User: The target is a DUF4268 domain-containing protein from Erysipelotrichales.

Target sequence: MKIDLRDIFPNETTDFTPWLAKNNLIPDIAKTLNIFDNPISLFKTEATIGEYRIDMIYKEKEGEGGLIVENQYENSDSKHLGQVLIYSQLTNISNILWICESVKIEHRRVSDMLKTTSIIPIAIEFHQIDEGYIMNVHAYKKDTPSIISYKLDKDLKVEYRKI

Starting minibinder sequence: MRRRRRRRRRWRRIERRLNALVEQLIAAFLRWAAERGIDGEPVTPDSVSAFFDHLERSGGEDSEIYREFLRIEAELAR

Predicted starting complex, target first:
Amino acid sequence: MKIDLRDIFPNETTDFTPWLAKNNLIPDIAKTLNIFDNPISLFKTEATIGEYRIDMIYKEKEGEGGLIVENQYENSDSKHLGQVLIYSQLTNISNILWICESVKIEHRRVSDMLKTTSIIPIAIEFHQIDEGYIMNVHAYKKDTPSIISYKLDKDLKVEYRKI
Amino acid sequence: MRRRRRRRRRWRRIERRLNALVEQLIAAFLRWAAERGIDGEPVTPDSVSAFFDHLERSGGEDSEIYREFLRIEAELAR
Repeated sequence: MKIDLRDIFPNETTDFTPWLAKNNLIPDIAKTLNIFDNPISLFKTEATIGEYRIDMIYKEKEGEGGLIVENQYENSDSKHLGQVLIYSQLTNISNILWICESVKIEHRRVSDMLKTTSIIPIAIEFHQIDEGYIMNVHAYKKDTPSIISYKLDKDLKVEYRKI
Repeated sequence: MRRRRRRRRRWRRIERRLNALVEQLIAAFLRWAAERGIDGEPVTPDSVSAFFDHLERSGGEDSEIYREFLRIEAELAR
């Protein structure tokens, strides 16, 4: 049974983003999507209360690549897309995981057309099962897998990744 | 087959417009930052957010960049 993400993580900044960071999920997703040749690690967490924030920045351990992770409890929208594009271009962090409640078709298509910034729009869905949860990571990139699935226990610990 | 080729050519034109627009957006941010004396400062999420507030409220050239972005999205939604 599909669950609203807010039922598990009431607040994005204090619940969801820290959970993603603690469970090392972003490096695993990035590896599966072949974003970098090398492993990445968390460089910076932006826990902001206010108008705008970048949730996490990851860096290649043995390279120059960087990854912006932007989480929003909203459907994809023009303003957030424009904001991460400007930030990405001017900081020279050219890879973005853009995690939304859902991703509109026009934003999937924009992401496929950008030359200098690589945005992968993502929607995350949780489904309750008898012994915990299935988390489905829907990645909207033309040449990458469309779904990455994780089995979580009742305490939201990752038990294994389904292929 | 001809429909796929025609659609592919139209999407390549949209792609060129989109990437040119991203360049215009960057240039507009840099001009806006220079007018405020912050063009030598590190780029921050707060400064980018303030710039987008400016784009939404201005009625001139900068507002047209944002409107064109919205038009491209509308074309891609079809």

All structures and binding effects here come from computation, not measurement.

The first design makes the binder substitutions N19→D, P45→A and D53→A. N19, in helix 1, hydrogen-bonds to the backbone of target M113 and K115. In helix 2, P45 grazes target R53 and Y87, and D53 forms a salt bridge with target K79. Which is predicted to bind more tightly, this design or its parent?

Model: The parent, by a wide margin. D19 gains a salt bridge with target K115 but loses the backbone hydrogen bonds, and A53 has no steady contact. Aspartate lacks asparagine's donor group, which may matter here, though the other substitutions could share the blame.

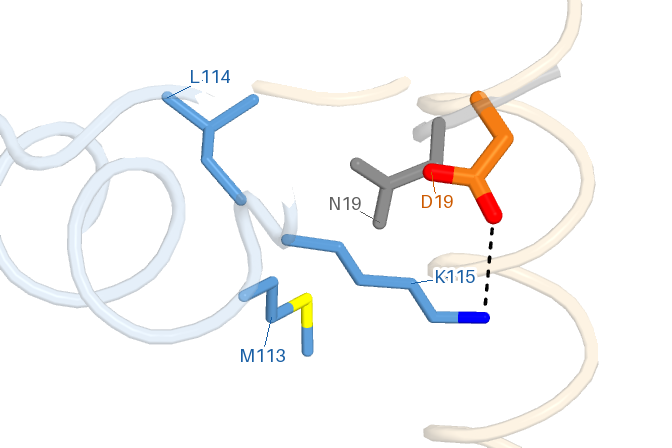
N19→D beside target M113, L114 and K115, with the old side chain gray, the new one orange and target residues blue. Each close-up shows one of several predicted models, with close polar atoms joined by dashes; the discussion ignores those that don't recur across predictions.

User: Next come I26→V and D46→E. I26, in helix 1, rests on target I86 and Q89, while D46, in helix 2, has no steady contact. Do the predictions say to avoid this pair?

Model: No, it boosts predicted binding, and this design becomes the parent. V26 meets target Q89 and L90, E46 brushes target R53, and binder R7 is no longer near the like-charged target R109. The smaller valine may seat the helix better, but neither substitution is tested alone.

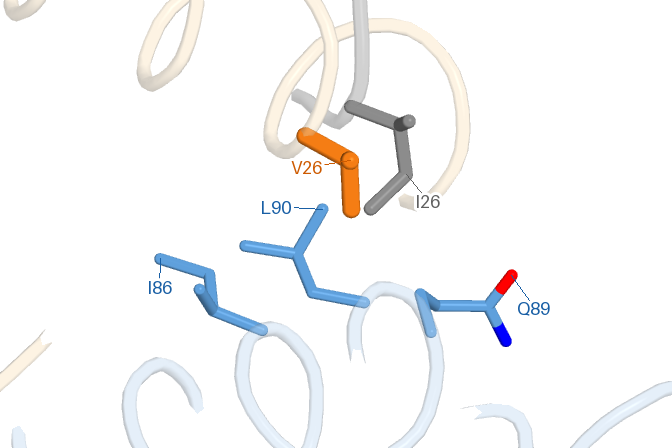
I26→V with target I86, Q89 and L90.

User: Take E46→F, D53→L and, in helix 3, Y66→D. E46 grazes target R53, D53 pairs with target K79, and Y66 brushes that same lysine. Is this design expected to bind worse?

Model: Yes, worse. F46 only skims target T48, and L53 and D66 make no steady contact. The binder's loop also slips off target E51 and Y52. Two new hydrophobic side chains find little to cover, which may contribute.

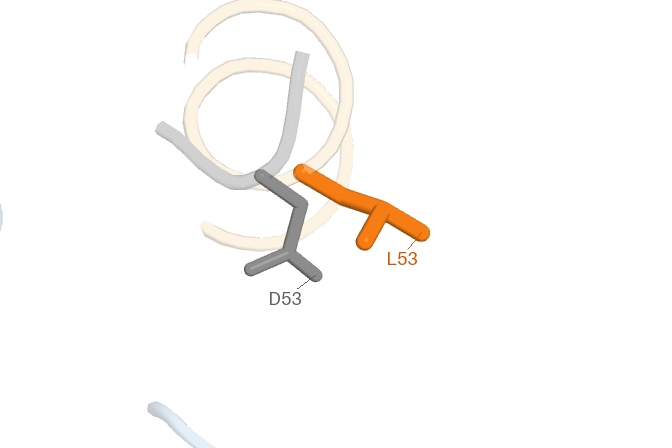
D53→L, with the old binder laid onto the new pose and no target residue close enough to draw.

User: What about E15→Q, V26→A and F69→S? In helix 1, E15 lies against target M113 and V26 against target Q89 and L90. F69, in helix 3, covers target S78 and L81. Could these loosen the modelled grip?

Model: Yes, it loosens greatly. Q15 adds a hydrogen bond to the backbone of target M113, but A26 no longer reaches L90 and S69 loses its contacts. Shrinking two hydrophobic side chains probably costs more than that bond returns.

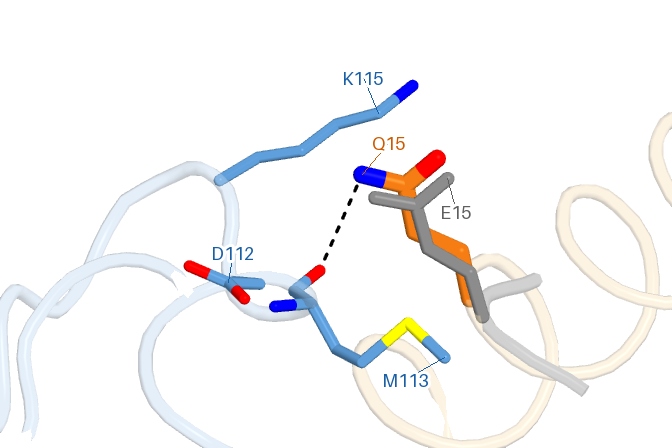
E15→Q with target D112, M113 and K115.

User: Now W11→Y and V48→T. W11, in helix 1, leans on target R109 and M113, and V48, in helix 2, on target Q83. Does this compromise predicted binding?

Model: No, it matches the parent, which stays. Y11 keeps only the M113 contact, while T48 hydrogen-bonds to target Q83 and touches I86. Threonine is shaped much like valine, which may explain why it fits.

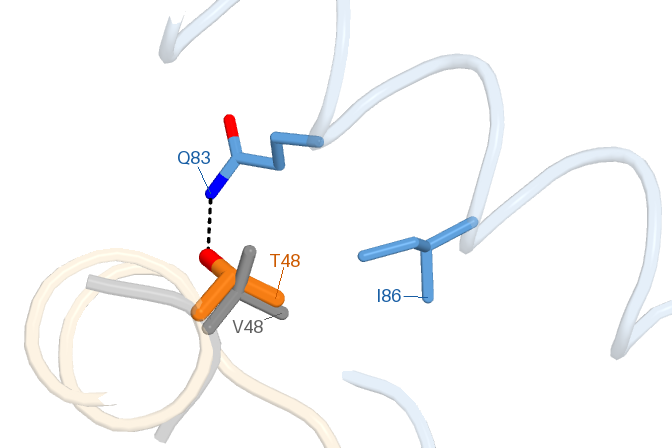
V48→T with target Q83 and I86.

User: Consider L25→K and E73→K. L25, in helix 1, lightly touches target G82 and I86. E73, in helix 3, hydrogen-bonds to target S78 and H107. How is this design predicted to fare?

Model: Far worse. No reliable bound arrangement emerges, so the new contacts are unknown. K25 may bring a charge against hydrophobic I86, and K73 cannot accept hydrogen bonds as glutamate does. Either could be responsible.

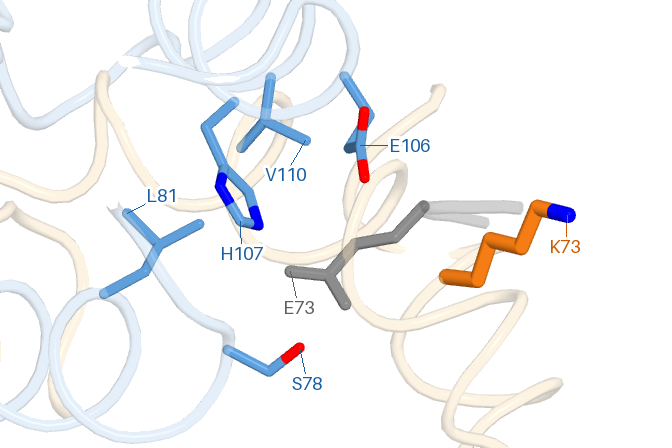
E73→K laid onto the parent's pose, with target S78, L81, E106, H107 and V110.

User: Another design has E15→Y, P42→Y and V48→W. E15 touches target M113, P42 in the loop touches target E51, and V48 touches target Q83. Which has the tighter computed binding, design or parent?

Model: The parent, by far. Y15 stays on M113 and Y42 skims target G50. W48 hydrogen-bonds to the backbone of target K79 and meets G82 and I86, but binder V22, F29 and L30 lose contacts with target Q89 and L90. The added bulk may pry helix 1 away.

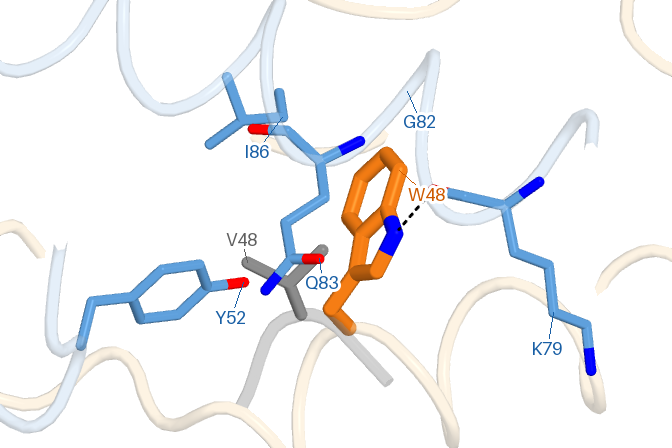
V48→W with target Y52, K79, G82, Q83 and I86.

User: Then there are L30→D, P42→V and D53→A. L30, in helix 1, sits on target L90, P42 on target E51, and D53 pairs with target K79. Going by the predictions, should these be avoided?

Model: Yes, predicted binding drops sharply. None of the new residues holds a steady contact, and binder V43 loses its backbone hydrogen bonds to target E51 and R53. Aspartate is a poor partner for leucine, so L30→D is a plausible contributor.

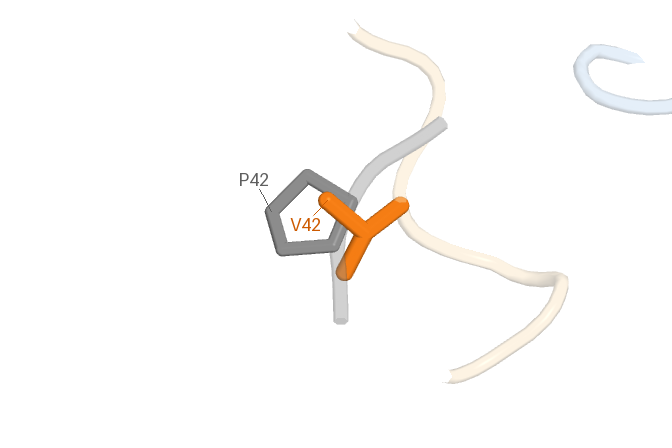
P42→V, with the old binder laid onto the new pose and no target residue near enough to show.

User: Try N19→Q and P42→N. N19 bonds to the backbone of target M113 and K115, and P42 rests on target E51. Will modelled binding be worse?

Model: Yes, it is worse. Q19 hydrogen-bonds to target T116 instead, N42 has no steady contact, and binder V43 again loses its backbone bonds. Glutamine keeps the amide but may be too long to place it where asparagine does.

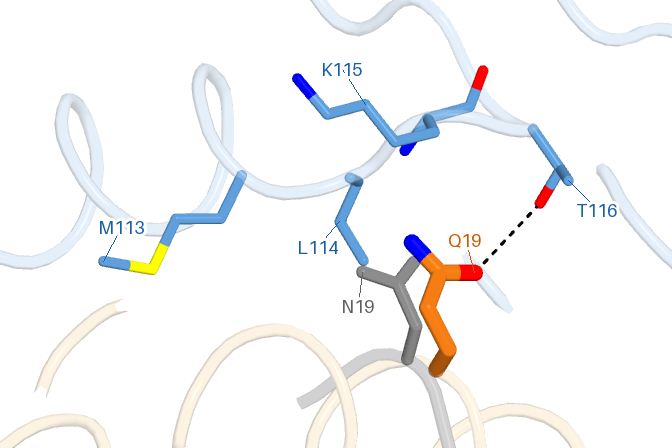
N19→Q with target M113, L114, K115 and T116.

User: Suppose we combine N19→F, F52→K and E73→K. N19 bonds to the target backbone at M113 and K115, F52 in helix 2 lies on target K79 and G82, and E73 bonds to target S78 and H107. Could that cost some predicted grip?

Model: Yes, a great deal, and the binder has no dependable placement on the target. Contacts therefore cannot explain the result. On chemical grounds, F19 cannot make side-chain hydrogen bonds, K52 may repel target K79, and K73 removes an acceptor.

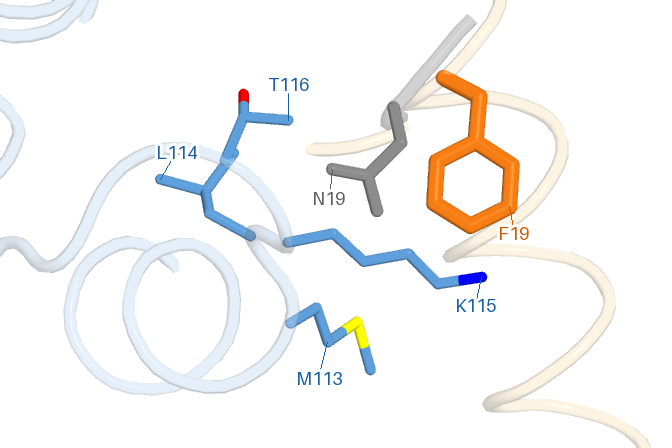
N19→F laid onto the parent's pose, with target M113, L114, K115 and T116.

User: Next are L18→V, V43→T and Y66→R. L18, in helix 1, nestles against target V110, M113 and L114. V43, in the loop, touches target Y52 and Y87 and makes backbone bonds to E51 and R53. Y66 grazes target K79. Is computed binding compromised?

Model: Yes, severely. V18 only grazes leucine's partners, T43 lies on target Y87 and L90 without the backbone bonds, and R66 has no steady contact. Valine is probably too short for the hydrophobic patch at binder position 18, though the loop shift may also count.

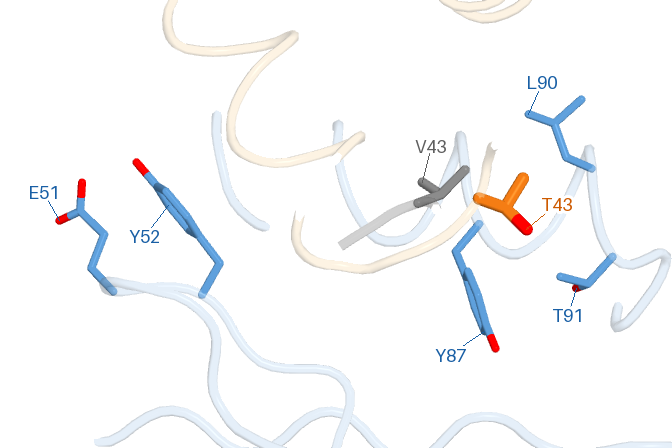
V43→T with target E51, Y52, Y87, L90 and T91.

User: How do the predictions rate V43→L with F52→H? V43 lies along target E51, Y52 and R53 and touches Y87, while F52 covers target K79 and G82.

Model: The design fares much worse. L43 sits on target Y87 and L90 without the backbone bonds, H52 keeps only K79, and binder D53 loses its salt bridge. Leucine may displace the loop, and the more polar histidine may cover the target helix less well.

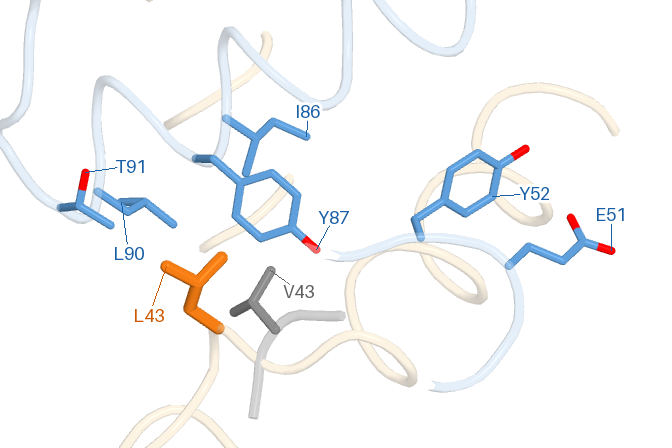
V43→L with target E51, Y52, I86, Y87, L90 and T91.

User: Now take N19→V, V26→I and T44→Q. N19 bonds to the backbone of target M113 and K115, V26 touches target Q89 and L90, and T44, in the loop, grazes target R53 and Y87. Is the design or the parent expected to bind more tightly?

Model: The parent, and the gap is large. V19 and Q44 make no steady contact, I26 touches only Q89, and binder V22 and L30 lose their hold on Q89 and L90. Losing the amide at position 19 probably hurts, and restoring isoleucine may unsettle helix 1.

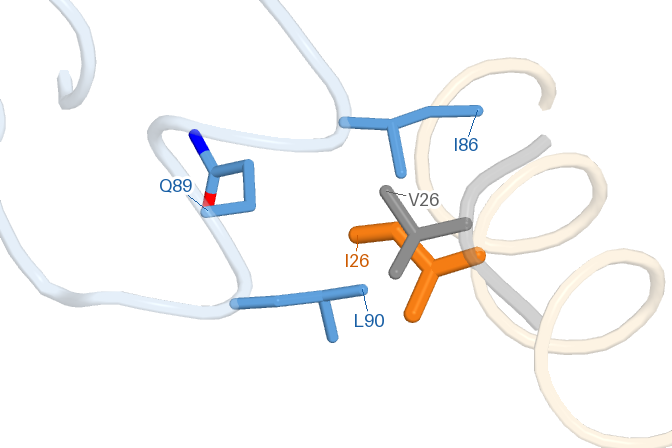
V26→I with target I86, Q89 and L90.

User: Here are F29→I, L30→Q and E41→V. In helix 1, F29 covers target I86 and L90, and L30 also meets L90. E41, in the loop, has no steady contact. Do the predictions advise against these?

Model: Yes, computed binding drops. I29 keeps both partners and V41 reaches target L90, but Q30 scarcely touches it, and binder P42 leaves target E51. A smaller residue at 29 and a polar one at 30 may bury this hydrophobic surface less well.

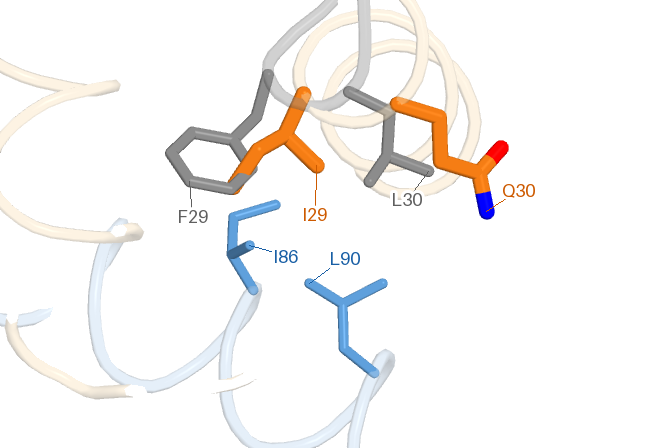
F29→I and L30→Q with target I86 and L90.

User: What of R8→A, F29→Y and Y66→W? R8, in helix 1, has no steady contact, F29 covers target I86 and L90, and Y66 just reaches target K79. Is this design predicted to bind worse?

Model: No, better, and it becomes the parent. A8 makes no steady contact and Y29 keeps only L90, but W66 spreads across target S78, K79 and G82. Binder V43 leaves target E51 and Y52 and gains L90, while binder P45 and V48 settle on target Y87. Tryptophan's broad ring is a plausible source of the gain, although it is never isolated.

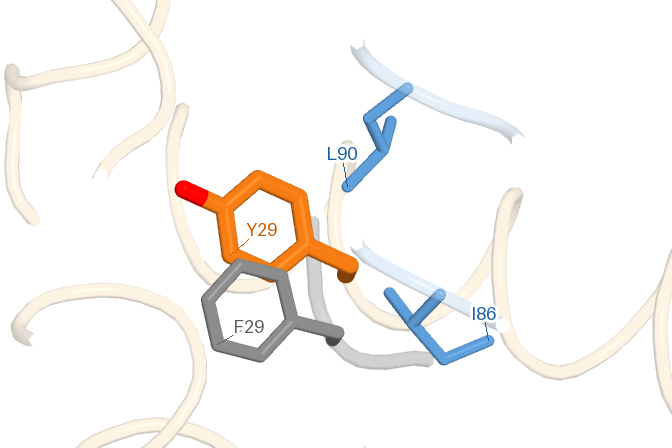
F29→Y with target I86 and L90.

User: Consider W11→L and T44→S. W11 lies on target R109 and M113, and T44 brushes target Y87. Could the modelled grip suffer?

Model: No, it stays about as before, and the parent is kept. L11 holds M113 and S44 still brushes Y87. As with tyrosine at binder position 11, the R109 contact seems dispensable.

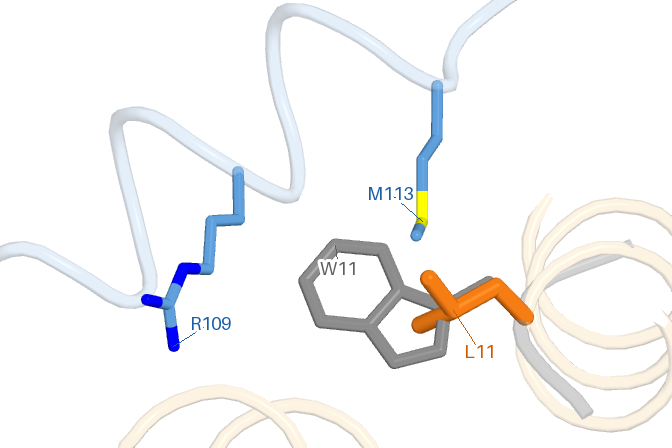
W11→L with target R109 and M113.

User: Next come E56→R and E73→N. E56, in helix 2, forms a salt bridge with target K79, and E73 hydrogen-bonds to target S78. Does this compromise expected binding?

Model: No, it roughly matches the parent, which stays. N73 preserves the bond to S78, while R56 has no steady contact and binder D53 also loses its salt bridge to K79. Those bridges appear optional in this parent, so the earlier losses involving D53 may owe more to the accompanying substitutions.

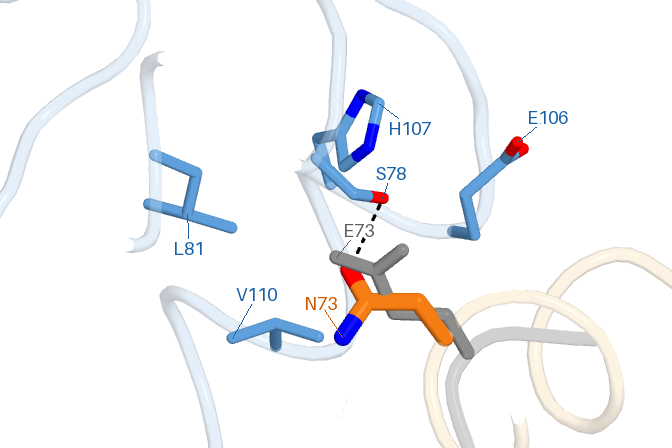
E73→N with target S78, L81, E106, H107 and V110.

User: How does L25→F with R78→V fare in the predictions? L25 touches target I86, and the backbone of R78, the binder's C-terminal residue, hydrogen-bonds to target R109.

Model: About equally, so the parent remains. F25 keeps the I86 contact and V78 keeps the hydrogen bond, presumably because it needs no particular side chain. Contacts gained and lost elsewhere may cancel out.

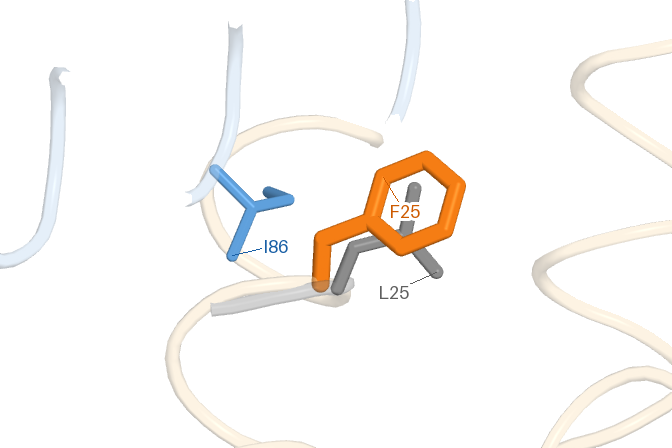
L25→F with target I86.

User: Which design is best overall, and what does this target want?

Model: The best carries I26→V, D46→E, R8→A, F29→Y and Y66→W. It is predicted to bind far better than the start, with a confidently modelled interface.

Final sequence: MRRRRRRARRWRRIERRLNALVEQLVAAYLRWAAERGIDGEPVTPESVSAFFDHLERSGGEDSEIWREFLRIEAELAR

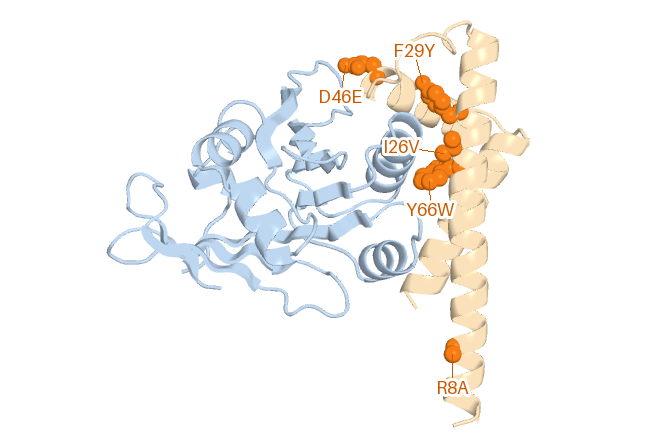
The whole final complex, with the target pale blue, the binder pale orange and side chains that differ from the start as orange spheres.

Substitutions always come in groups, so preferences at single positions are inferences. The predictions favor hydrophobic coverage of the target helix from S78 to L90: compact V26, V43 and V48, leucine at 30, a hydrophobic residue at 25, and aromatic rings at 29, 52, 66 and 69. They also favor binder L18 against target V110, M113 and L114, asparagine at 19 for the neighboring target backbone, and glutamate or asparagine at 73 for target S78. Binder positions 11 and 78 look more forgiving, as do the salt bridges to target K79.

The predictions disfavor designs that replace N19, shorten L18, swap V43 for threonine or leucine, put tryptophan at 48 or lysine at 73, or introduce polar or charged side chains at 25, 30, 52 or 69.